Side-chain replacements in a minibinder against an Actinomycetota glyoxalase

The target is a glyoxalase from Actinomycetota, possibly a single domain of the protein. Its site consists of several β-strands and the loops beside them.

Target sequence: MTVTHALASLVVTDLARAEDWYAALLGRAPDARPMAGLLEWHLDSGGVQVFTEPDRAGRSGVTLAVDDLDALAATLTAAGVEHGGPTRATSSRLLQLSDPDGNRVVLTGP

Starting binder, 83 residues: MLELRGYKVEVLDVIPLEEGWTAIVGEAVKGDLTYEFQILAKAGKEVEIRFFYSNKPQTDEEFSDFLEFLFEVSEELKERFVN

The two are predicted to dock like this:
């Protein structure tokens, strides 16, 4: 078996709402819609799947490394995405977000 | 079995991916919280992506604790399996 990449699964209750939220976060529309109810963004090292499932929403999370956390924070503020701004961690800074269903999205960077 | 920050950790799989990436799949348990997690790591690079799913909602304090654990275990597992 040859595995090419891995995708984080982020489970939501409202796909259209999540599409808007993740497009604002990731700076673009989904890269793929492989089937009804499923959105994908493809990143260099892996990716993010967003899909609906009634019993699992809001229990997933992801950390994503970014190269300019201050620029991303400014972009998110301009797009109306709530956040408390970057904070310090041991070897990097973090920007902690919750999507509309409570999934934890954490951005890391210098 | 690895223990770190009060979490008992089991490595479930180590999966080679394209372009030198490795996915490391684990389970971490502390009290009644169970997380399934996966990190994507490559030699010579910081861990760039971590995925996780919890068995139940956690408080912000519980999540902050898990997040500190997750960053720490990620470096430990990368060192063990990826170099």
């Amino acid at each position: 078996m040859t595995v090419t990449h891995a995708l984080a699964s982020l489970v939501v209750t409202d796909l259209a709402r999540a599409e808007d939220w993740y497009a604002a976060l990731l700076g673009r529309a989904p890269d793929a819609r492989p089937m009804a109810g499923l959105l994908e963004w493809h990143l260099d090292s892996g990716g993010v799947q967003v899909f609906t499932e009634p019993d699992r929403a809001g229990r997933s999370g992801v950390t994503l490394a970014v190269d300019d956390l201050d620029a991303l924070a400014a972009t998110l503020t301009a797009a109306g995405v709530e956040h408390g701004g970057p904070t310090r961690a041991t070897s990097s800074r973090l920007l902690q977000l919750s999507d509309p269903d409570g999934n934890r999205v954490v951005l890391t960077g210098p | 079995m690895l223990e770190l920050r009060g979490y008992k950790v089991e490595v479930l799989d180590v999966i080679p991916l394209e372009e030198g990436w490795t996915a490391i799949v684990g389970e971490a348990v502390k009290g009644d919280l169970t997380y399934e997690f996966q990190i994507l790591a490559k030699a010579g690079k910081e861990v760039e992506i971590r995925f996780f799913y919890s068995n139940k909602p956690q408080t912000d304090e519980e999540f902050s604790d898990f997040l500190e654990f997750l960053f720490e275990v990620s470096e430990e597992l990368k060192e063990r399996f990826v170099n």

The binder's fifth strand and adjoining loop form backbone hydrogen bonds along target residues Arg59 to Ala65. Its second strand meets the target's N-terminal loop, and its helix lies against target Leu94, Arg104, Val106 and Thr108. All structures and effects on binding are computed estimates, presumably reasonable but never measured. Each round makes one replacement in the running best, initially the starting binder, and is judged against it.

1. L17Q is predicted to weaken binding greatly. Leu17, in the binder's second strand, rests against target Val3 and His5, whereas the glutamine variant cannot be placed reliably. A polar amide may be a poor substitute for this nonpolar contact.

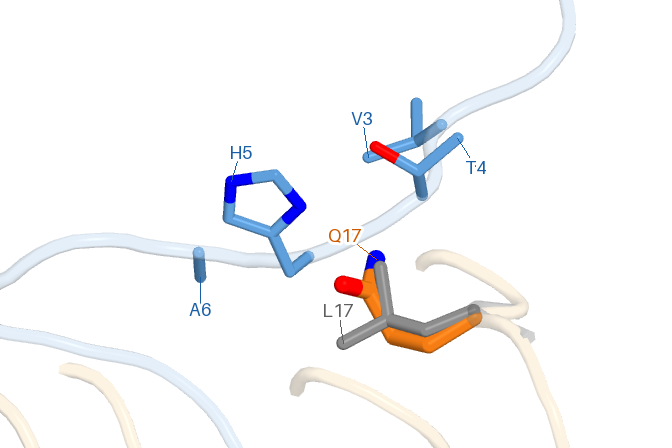
L17Q overlaid on the earlier pose, with the old side chain gray, the new one orange, and target Val3, Thr4, His5 and Ala6 blue. Dashes in these pictures mark polar contacts in a single prediction; the text counts only contacts that most of the models share.

2. F51Y has a strongly negative predicted effect. Phe51, in the binder's fifth strand, contacts target Ala6, Leu7, Ala8 and Val62. With tyrosine the binding mode is uncertain, perhaps because there is no room for a larger side chain.

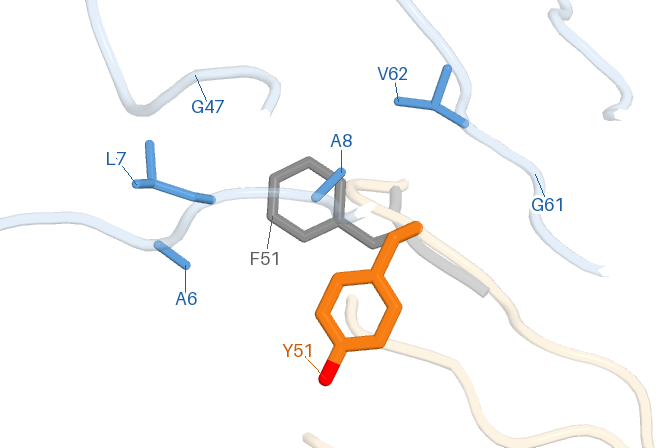
F51Y among target Ala6, Leu7, Ala8 and Val62.

3. E48R is predicted to diminish binding sharply. The binder's loop residue Glu48 lies against target Ala65 and shares a backbone hydrogen bond with it. Arginine could in principle keep that bond, yet no dependable complex emerges, so the contacts leave the cause open.

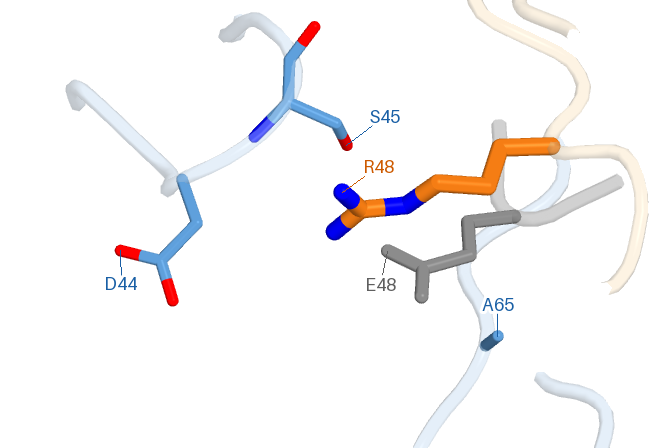
E48R overlaid on the earlier pose, near target Asp44, Ser45 and Ala65.

4. F51M is predicted to boost binding. Methionine keeps the contacts with target Leu7 and Ala8 but gives up Ala6 and Val62. A slimmer, flexible side chain may let the paired strands settle together more easily. This variant becomes the running best.

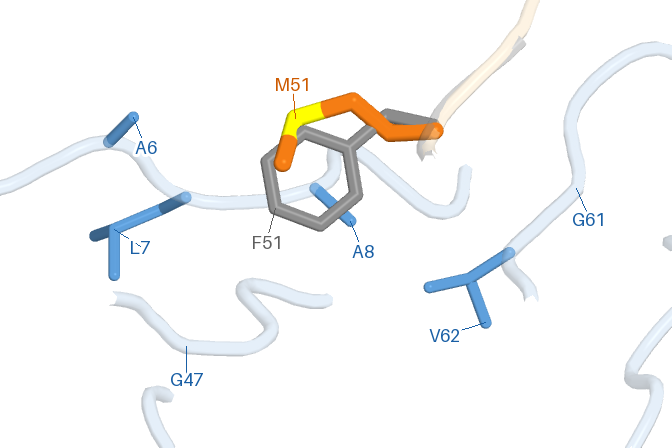
F51M beside target Ala6, Leu7, Ala8 and Val62.

5. With R50K, the design is predicted to bind much worse. Binder Arg50 lies against target Thr63 and hydrogen-bonds to it through both backbone and side chain. Lysine retains only the backbone pairing, and binder Glu48 and Ile49 lose contacts too, although Glu18 reaches target Thr2. Positive charge alone seems insufficient here.

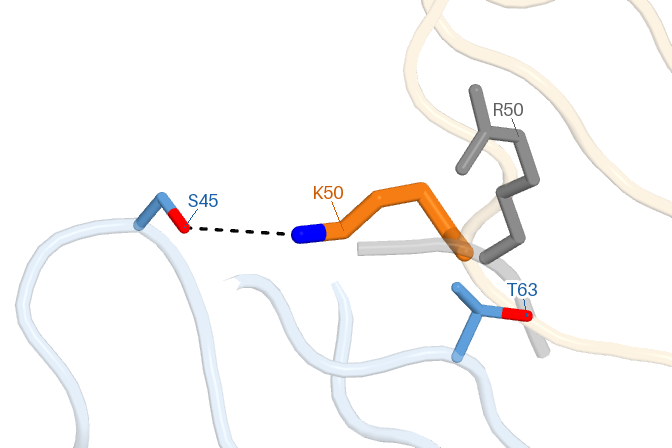
R50K with target Ser45 and Thr63.

6. N55T leaves predicted binding essentially unchanged. This binder loop position bonds to target Arg59 through its backbone, which threonine also does, probably explaining the tolerance. Neighboring binder Ser54 loses a hydrogen bond to the Arg59 backbone. The running best keeps Asn55.

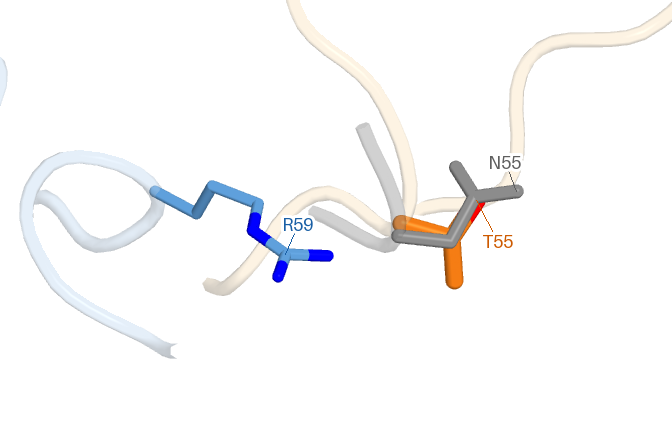
N55T next to target Arg59.

7. F63G is predicted to weaken binding severely. Phe63, on the binder's helix, covers target Arg104 and Val106. Glycine only grazes Arg104, and the bond from the binder's Gln58 backbone to that arginine disappears. Lost packing and glycine's low helix propensity may both contribute.

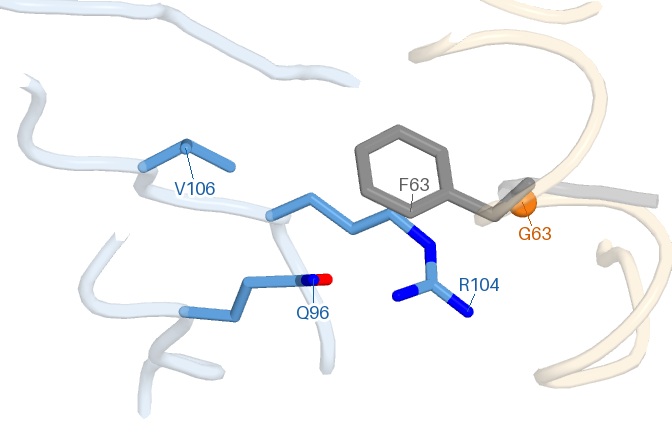
F63G facing target Gln96, Arg104 and Val106.

8. For I15V, the predicted effect is neutral. Either side chain contacts target Val3 from the binder's second strand, suggesting that isoleucine's extra carbon adds little. Ile15 stays.

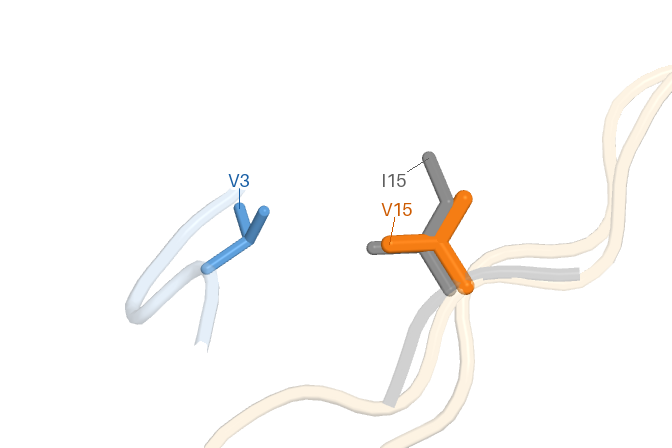
I15V against target Val3.

9. R50L is predicted to diminish binding greatly. Leucine touches target Ala6 and makes none of arginine's hydrogen bonds to target Thr63. Binder Ile49 now meets Thr63, binder Met51 reaches target Ser9, and the backbone bond to target Ala65 is lost. Together these changes suggest that the strand has slipped along its partner.

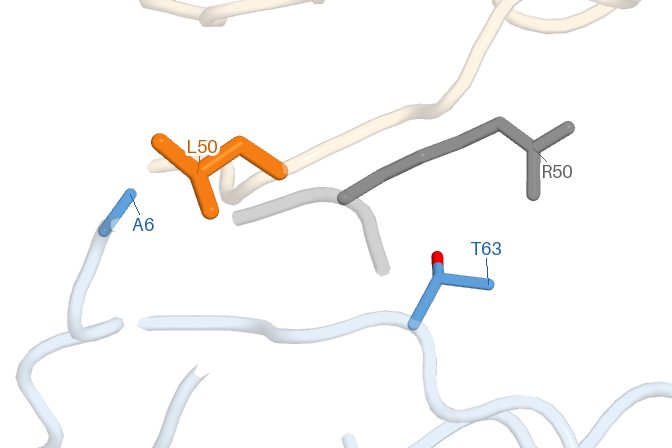
R50L with target Ala6 and Thr63.

10. The F63Y variant is predicted to bind worse. Tyrosine still contacts target Arg104 but no longer Val106. Binder Gln58 also loses its bond to Arg104, and binder Tyr53 its contact with target Arg56. The added hydroxyl may shift the ring away from the nonpolar valine.

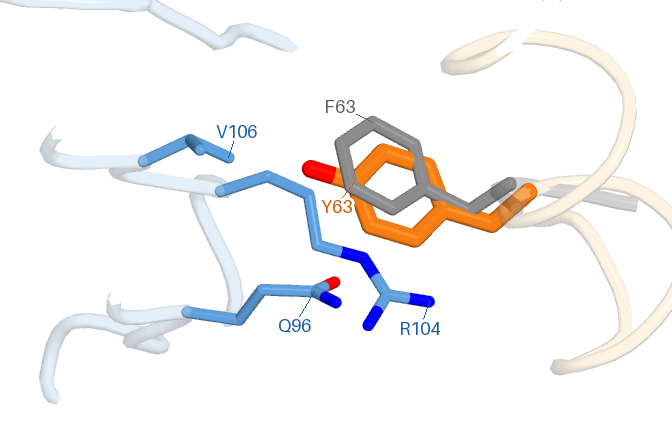
F63Y facing target Gln96, Arg104 and Val106.

11. E18D makes no appreciable difference to predicted binding. The shorter acid rests on target Thr4 as glutamate does, so reach seems unimportant at this position in the binder's second strand. Glu18 is retained.

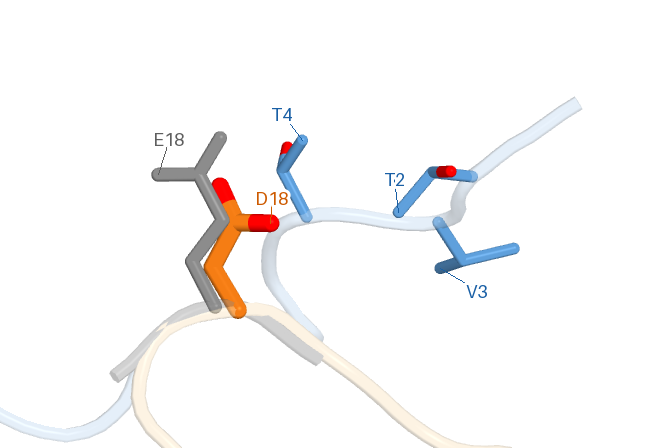
E18D alongside target Thr2, Val3 and Thr4.

12. The predicted effect of F52V is strongly negative. Binder Phe52 pairs its backbone with target Gly61 and nestles against Gly61, Val62 and Arg104. The valine variant has no trustworthy placement. Although valine suits strands, it is probably too short to span this surface.

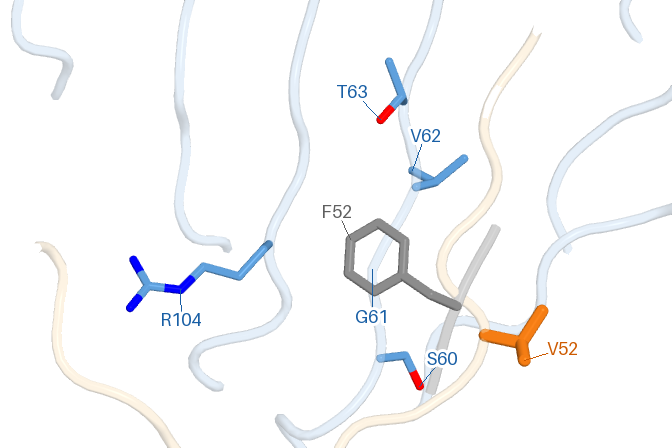
F52V near target Gly61, Val62 and Arg104.

13. D60L is predicted to weaken binding substantially. Asp60, on the binder's helix, forms a salt bridge with target Arg104, which leucine hardly reaches. Losing the charge pair is the likely cause, and a new contact between binder Met51 and target Ala6 does not compensate.

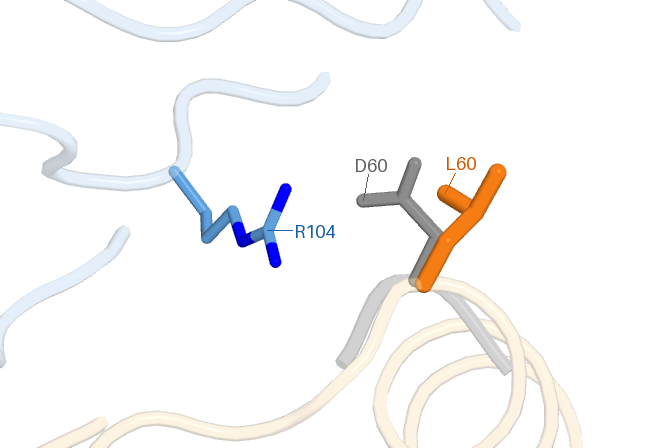
D60L opposite target Arg104.

14. With R50N, the binder is predicted to bind far worse. Asparagine preserves every kind of contact that arginine makes with target Thr63, so those contacts do not explain the result. Elsewhere, binder Ile49 and Tyr53 lose touch with target Gly46 and Arg56, respectively, which may reflect a broader shift.

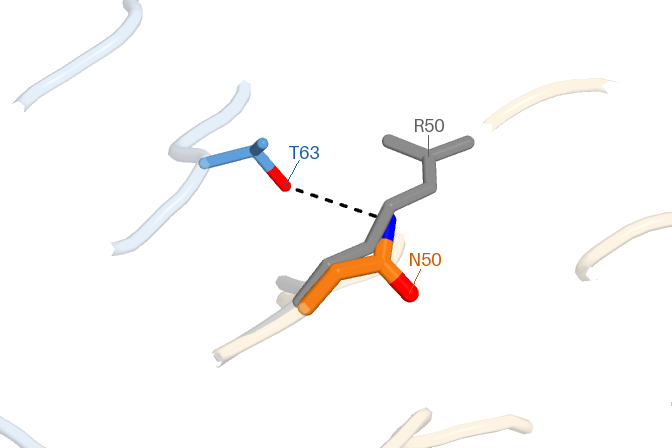
R50N beside target Thr63.

15. L70E is predicted to diminish binding steeply. Leu70, on the binder's helix, only brushes target Thr63, whereas glutamate hydrogen-bonds to it. Meanwhile, binder Arg50 loses hydrogen bonds to that threonine, and binder Phe52 parts from target Val62. The new bond may displace a better arrangement while partly burying a charge.

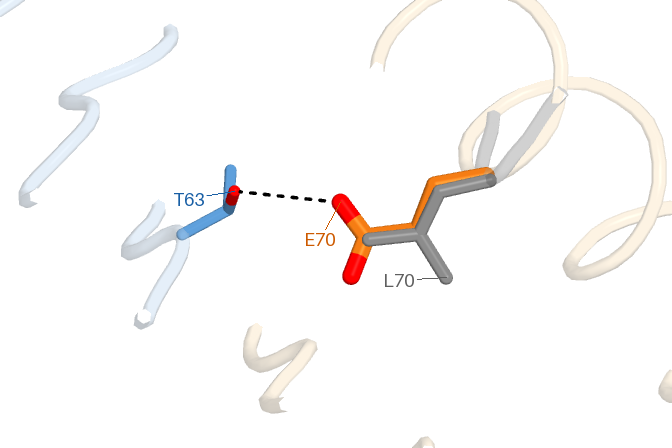
L70E near target Thr63.

16. L70P has a large negative predicted effect. Leucine has little contact with target Thr63 to lose, yet the proline variant cannot be positioned with confidence. Proline lacks a backbone amide hydrogen and plausibly distorts the binder's helix.

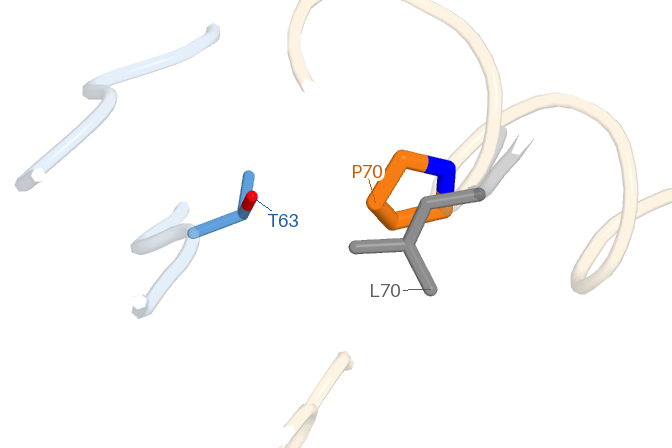
L70P near target Thr63.

17. M51S is predicted to strengthen binding. Serine keeps the contact with target Ala8 and drops Leu7. Binder Phe71 gains contact with target Thr63, and binder Ser54 trades one hydrogen bond to target Arg59 for another. Binder Leu40 leaves target Ala6, and binder Arg50 loses a bond to Thr63. Less bulk may again ease the fit, although the contacts alone do not establish this. The variant becomes the running best.

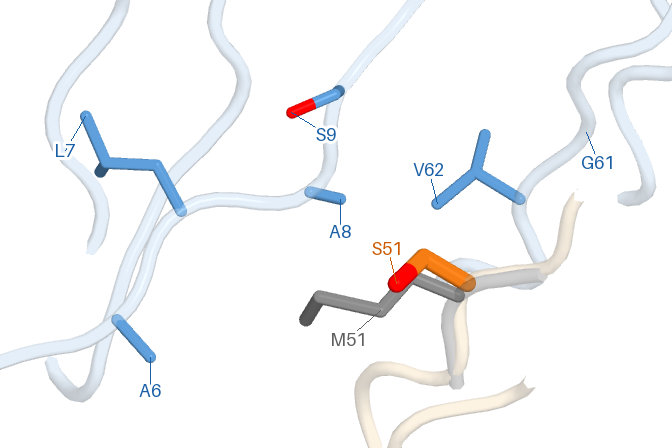
M51S among target Ala6, Leu7, Ala8 and Ser9.

18. With E18K, the design is predicted to bind about as well. Lysine contacts target Thr4 as glutamate does, suggesting that charge matters little here. The backbones of binder Arg50 and Asn55 gain bonds to target Thr63 and Arg59, respectively, without evident benefit. The replacement is not carried forward.

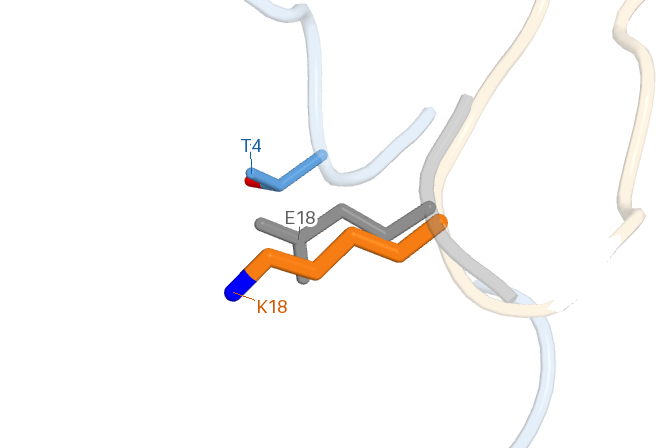
E18K against target Thr4.

The best design overall comes from round 17. It differs from the start only by F51S, reached by way of methionine, and is predicted to bind far better, with a confidently modelled interface.

Final binder: MLELRGYKVEVLDVIPLEEGWTAIVGEAVKGDLTYEFQILAKAGKEVEIRSFYSNKPQTDEEFSDFLEFLFEVSEELKERFVN

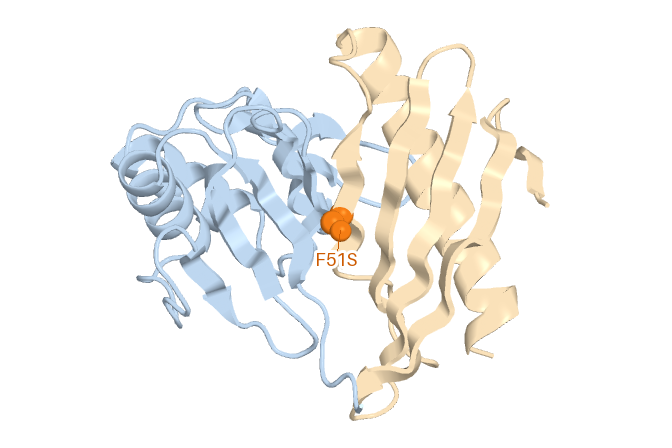
The final complex, with the target pale blue, the binder pale orange and the replaced side chain, Ser51, as orange spheres.

The predictions favor a binder that pairs its backbone with target Arg59, Gly61, Thr63 and Ala65. Along that segment of the binder, they prefer glutamate over arginine at 48, arginine over lysine, leucine or asparagine at 50, and phenylalanine over valine at 52. Position 51, facing target Ala8, does best with a small side chain: serine leads, followed by methionine, phenylalanine and tyrosine.

On the binder's helix, they favor an acid at 60 to pair with target Arg104, and phenylalanine at 63 to cover Arg104 and Val106. Binder position 17 prefers nonpolar leucine, whereas 15, 18 and 55 tolerate the replacements tried. The changes to avoid are added bulk at 51, glutamine at 17, glycine or tyrosine at 63, loss of the salt bridge at 60, and glutamate or proline at 70.